Side-chain chemistry at the interface of a nanobody and an HTH bat-type domain-containing protein

A protein surface that mixes exposed hydrophobic side chains with charged ones poses a double problem: a binder must cover the former without stripping the latter of polar partners. The site studied here, on an HTH bat-type domain-containing protein, was such a surface. All complexes were modelled, and the binding outcomes drawn from them were predictions, not measurements.

The target sequence was: MWVMKLSLDSKGQFLGRMAIRHHVSMTGYPLSYYKDGKWLYLVACGFMFGREKDKKAMLRDVKKQPEFVRMETKDDFAISVTRQPLFSEPVYDGRIIRLEPVIINHKEKRHIWHLASFDKKLLMNVLVFAKKYLGAELLKLKEEKISNISITRLLPELTKKQKHALEIAINNGYYDYPKKINMETLAKMMHISYSTYQAHLKKAEGKLLPSVYKEL

The starting nanobody sequence was: EVQLVESGGGLVQPGGSLRLSCAASGRTDNIPEMAWYRQAPGKGRELVAGITIFGTTFYADSVKGRFTISRDNAKNTLYLQMNSLRPEDTAVYYCAAASFDKIWEPLGEIEGINYWGQGTLVTVSS

Residues were numbered sequentially along each chain, not by an antibody scheme. Each round edited the best binder so far, termed the parent, and was judged against it.

Round 1 combined D29K in CDR1 with T52K in CDR2. D29 had formed a backbone hydrogen bond with target K132, and T52 had rested against target L86 and F87. The predicted consequence was greatly weakened binding. The variant could not be placed reliably. A long, charged lysine probably suited the hydrophobic surroundings of position 52 poorly, although the two edits were not separated.

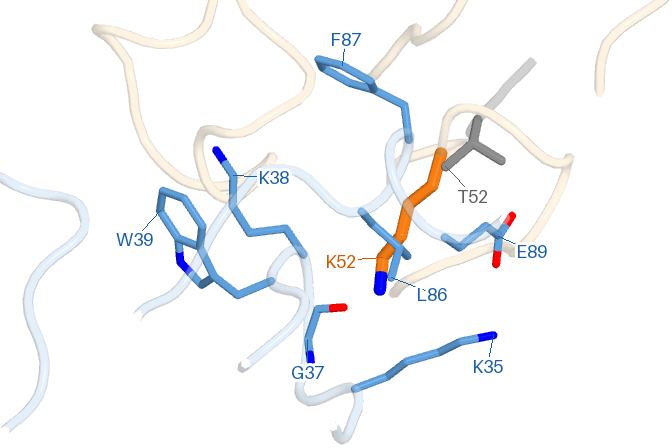
The T52K edit laid onto the parent's pose, with the old side chain in gray, the new one in orange, and target residues including L86, F87 and E89 in blue. Throughout, dashed lines are the polar contacts of just the one model drawn; the description keeps to bonds found in a majority of the models.

Round 2 made P32V in CDR1, where the proline had touched target F87 and Y133. With this edit, predicted affinity rose, and the variant became the parent. Valine met the same aromatic residues, suggesting a better fit of its compact side chain or relief of proline's backbone constraint.

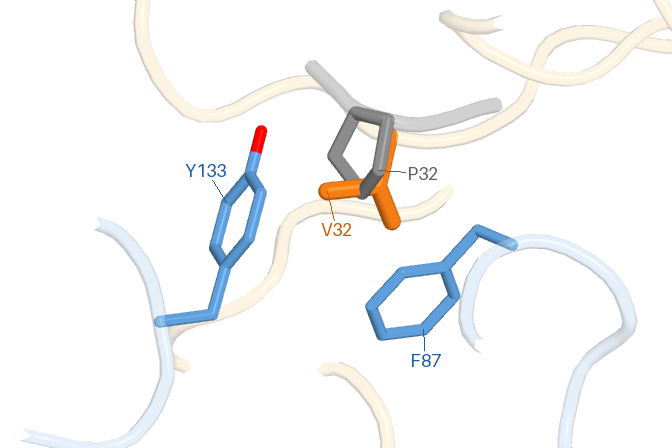
P32V beside target F87 and Y133.

Round 3 introduced T52L at the threonine lying against target L86 and F87. In silico, the edit lowered affinity sharply. No dependable binding geometry emerged. Since leucine was hydrophobic like these neighbours, the likelier problem was its size or missing hydroxyl, both shared with lysine.

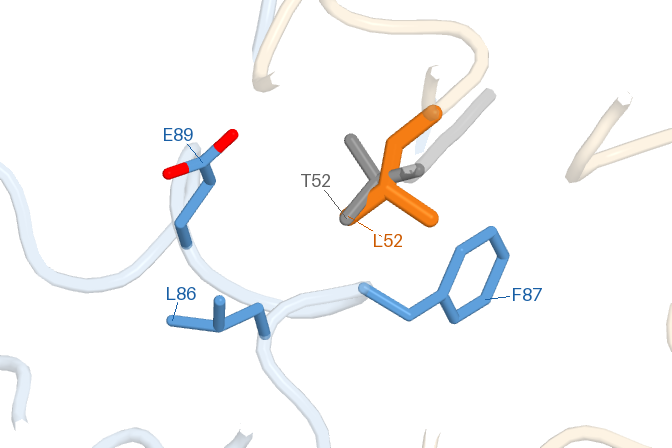
T52L with target L86, F87 and E89.

Round 4 tested V32L, lengthening the side chain that contacted target F87 and Y133. Once this edit was introduced, binding was expected to weaken. The leucine's contacts remained uncertain, but the result suggested little room beyond that filled by valine.

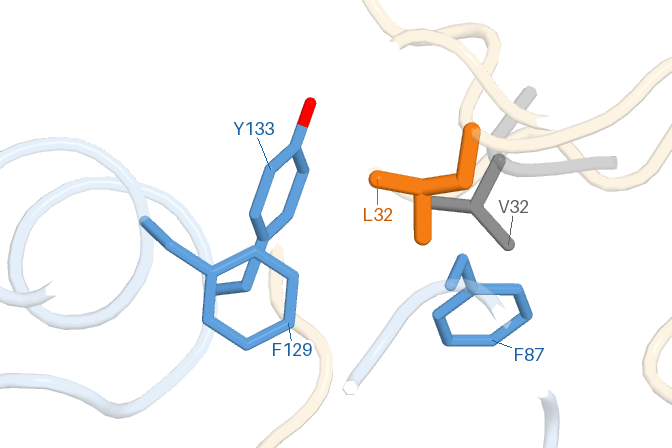
V32L near target F87, F129 and Y133.

Round 5 made P106L in CDR3, at a proline with no persistent target contact. The mutant looked like an improvement in the predictions and was carried forward. Leucine made no lasting contact either, but binder E33 gained hydrogen bonds to the backbone of target L86 and F87. The benefit was plausibly indirect, with the loop settling differently once freed of the proline.

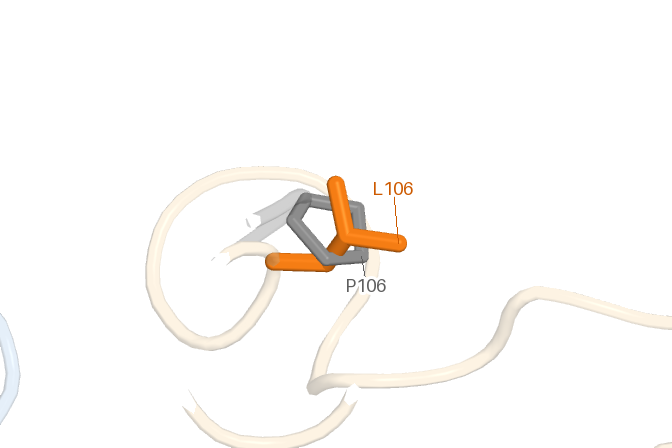
P106L, with no target residue close enough to be drawn.

Round 6 introduced E33P in CDR1. Besides bonding to the backbone of target L86 and F87, the glutamate had leaned on F87. The variant's affinity was estimated to be far lower than the parent's. Its placement on the target was unresolved. Proline could not supply those hydrogen bonds and may also have distorted the loop.

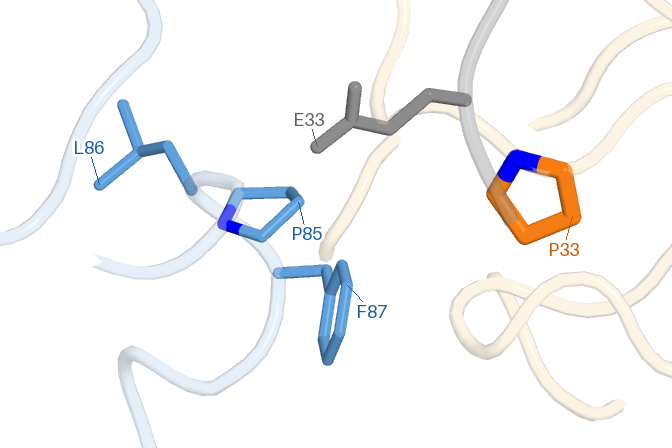
E33P alongside target P85, L86 and F87.

Round 7 made F100L in CDR3, where the ring had lain against target F87 and Y133. The computed consequence was weakened binding. Leucine retained both partners, but binder E33 lost its hydrogen bonds to the target backbone. The branched side chain may therefore have disturbed the neighbouring geometry.

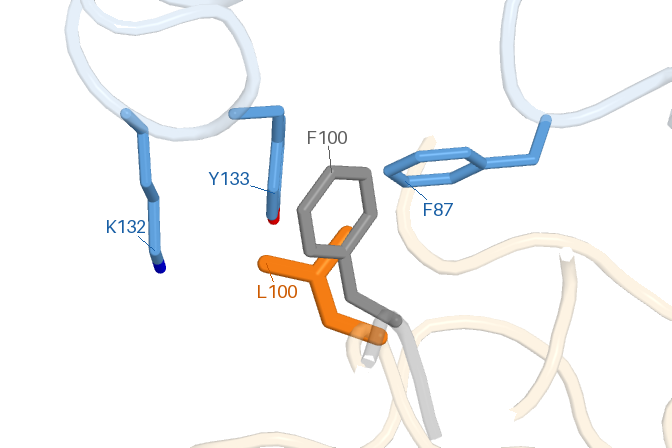
F100L with target F87, K132 and Y133.

Round 8 tested W104G, removing a CDR3 indole that had covered target Q84, P85 and F87. With this edit, modelled affinity fell steeply. Glycine held no stable contact, binder E33 lost its bonds to the target backbone, and binder L107 parted from target P85. The indole probably both buried hydrophobic surface and braced the loop.

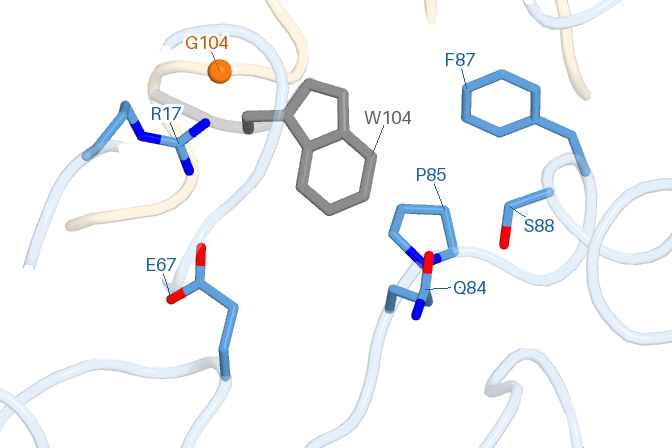
W104G and nearby target residues, including Q84, P85 and F87.

Round 9 made W104H, replacing the same tryptophan over target Q84, P85 and F87 with a smaller ring. The edit was calculated to lower affinity. Histidine only grazed target G12 and R17, while binder E33 lost its hydrogen bond to target F87 and binder E111 its salt bridge to target K38. The penalty was milder than with glycine, but a small polar ring apparently could not replace the broad indole.

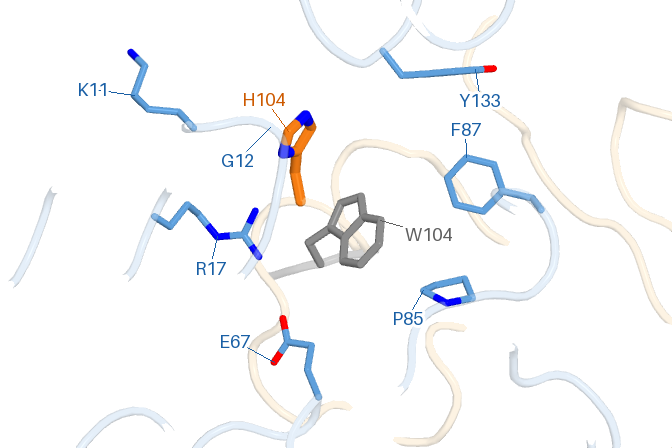
W104H among target residues including G12, R17, P85 and F87.

Round 10 combined F100A and E111G in CDR3. F100 had contacted target F87 and Y133, while E111 had held target K38 through a salt bridge and a backbone hydrogen bond. With both introduced, binding was predicted to improve, and the double mutant became the parent. Alanine kept contact with target Y133, and glycine merely brushed target K38. Binder I53 gained contact with target F87, whereas binder T52 left F87 and formed a hydrogen bond to target E89. Smaller side chains may have let CDR2 reseat, but neither edit could be credited alone.

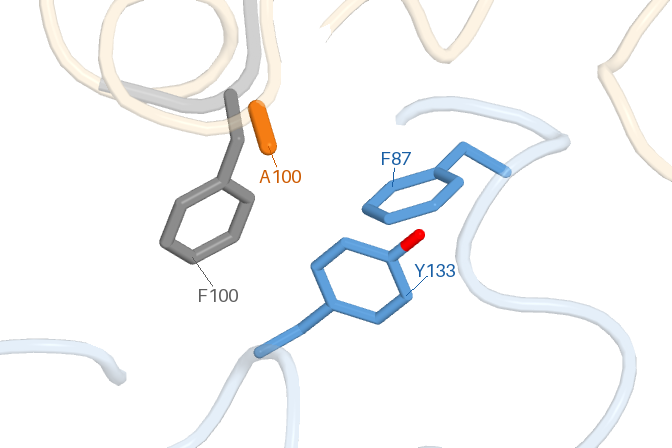
F100A next to target F87 and Y133.

Round 11 made F58Y in CDR2, at a ring resting on target G37, K38 and L86. The mutant looked neither better nor worse in the predictions, and the parent was retained. Tyrosine kept the same contacts, suggesting that the ring did the work and the hydroxyl added little.

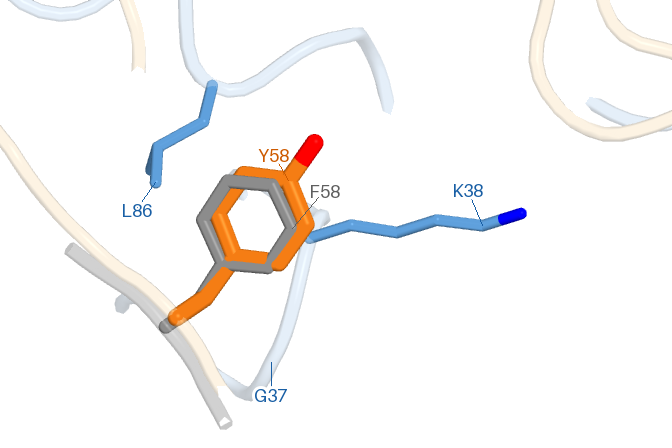
F58Y with target G37, K38 and L86.

Round 12 introduced E33R, reversing the charge of the residue that touched target F87 and bonded to the backbone of L86 and F87. Affinity was estimated to lie far below the parent's. Arginine only skimmed target K38, P85 and L86. Binder I53 and F54 lost contact with target F87, as did binder W104 with target P85. Its bulk, or its positive charge near target K38, probably unsettled the wider interface.

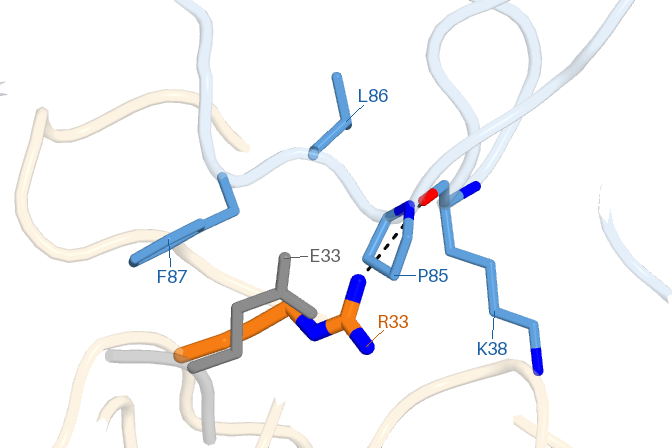
E33R near target K38, P85, L86 and F87.

Round 13 tested G108N in CDR3, where glycine had scarcely reached target P66. The predicted consequence was essentially preserved binding, and the edit was not kept. Asparagine found no consistent partner. Binder Y37 gained a hydrogen bond to target K38, and binder L106 reached target W39 and P66, but binder E33 lost its contacts with target L86 and F87. These changes may have offset each other.

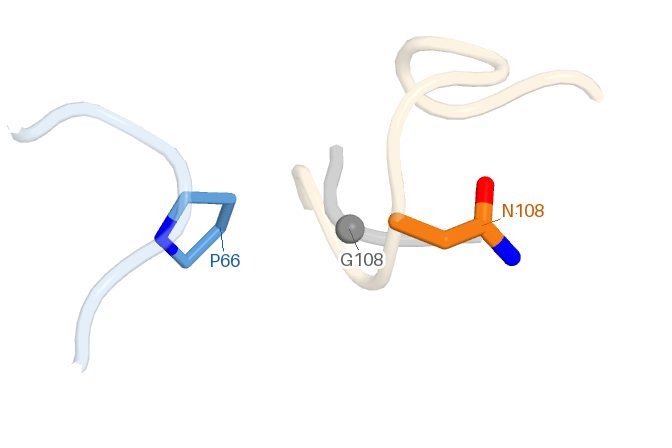
G108N beside target P66.

Round 14 made L107V, shortening a CDR3 side chain that had contacted target W39, P66, E67 and P85. With this edit, computed affinity rose, giving a new parent. Valine had no sustained target contact, but binder L106 met target W39, binder W104 reached target S88, and binder Y37 bonded to target K38. Binder E33 again lost its contacts with target L86 and F87, so these were apparently dispensable here. The shorter residue may have allowed its neighbours to fit more closely.

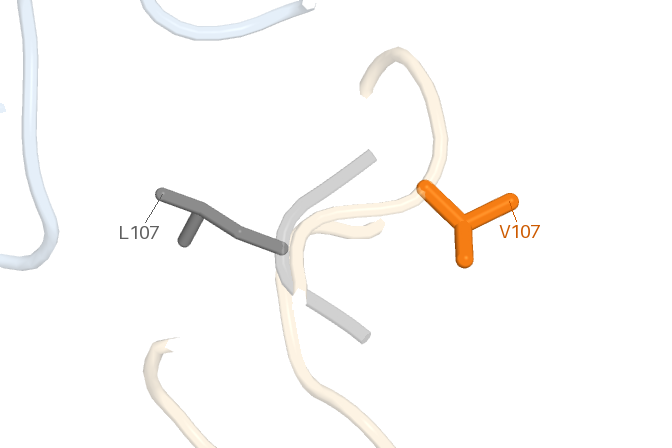
L107V, with the old binder laid onto the new pose and no target residue near enough to be drawn.

Round 15 introduced V32W at the valine adjoining target F87 and Y133. In silico, the edit lowered affinity substantially. Tryptophan lay against target P85, L86 and F87 instead. Binder A100 gained contact with target F87, and binder V107 with target P66 and E67, but binder I53, T56 and W104 lost their packing against target F87, E89 and S88, respectively. As with leucine, excess bulk was the likely cause.

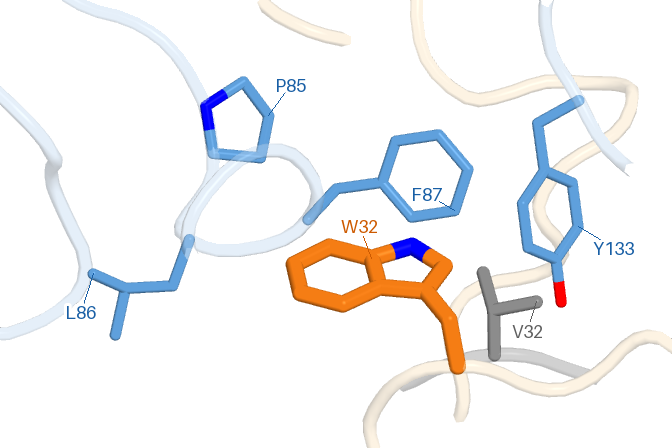
V32W with target P85, L86, F87 and Y133.

The best design overall came from round 14 and carried P32V, F100A, P106L, L107V and E111G. It was predicted to bind far better than the starting nanobody, and its interface was modelled with confidence.

Its sequence was: EVQLVESGGGLVQPGGSLRLSCAASGRTDNIVEMAWYRQAPGKGRELVAGITIFGTTFYADSVKGRFTISRDNAKNTLYLQMNSLRPEDTAVYYCAAASADKIWELVGEIGGINYWGQGTLVTVSS

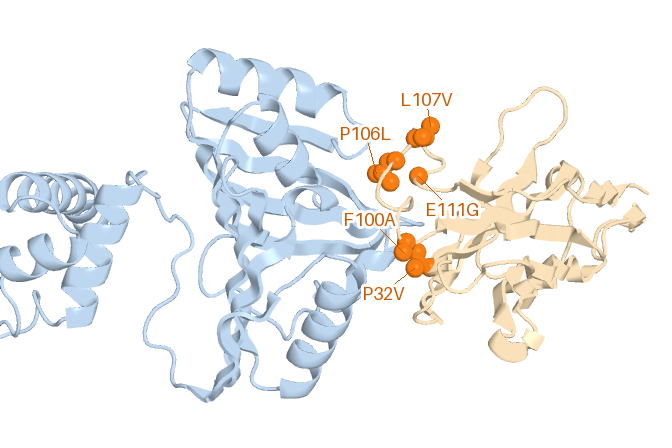
The final complex, with the target in pale blue, the binder in pale orange, and side chains differing from the start as orange spheres.

Taken together, the predictions favored a close hydrophobic fit around target P85, L86, F87, F129 and Y133. On the binder, this meant a broad tryptophan at 104, a compact valine at 32 and a small threonine at 52, supported by I53, F54 and I103, with either phenylalanine or tyrosine at 58. Leucine at 106, followed by valine, covered the region around target W39 and P66, while small residues at 100 and 111 were favored as a pair. Polar groups met the charged residues: binder Y37 and the backbones of E109 and I110 bonded to target K38, binder T56 to target E89, and the E109 carboxylate paired with target R83, although these binder positions were not varied. The predictions disfavored larger residues at binder positions 32 and 52, smaller ones at 104, leucine at 100, and proline or arginine in place of E33.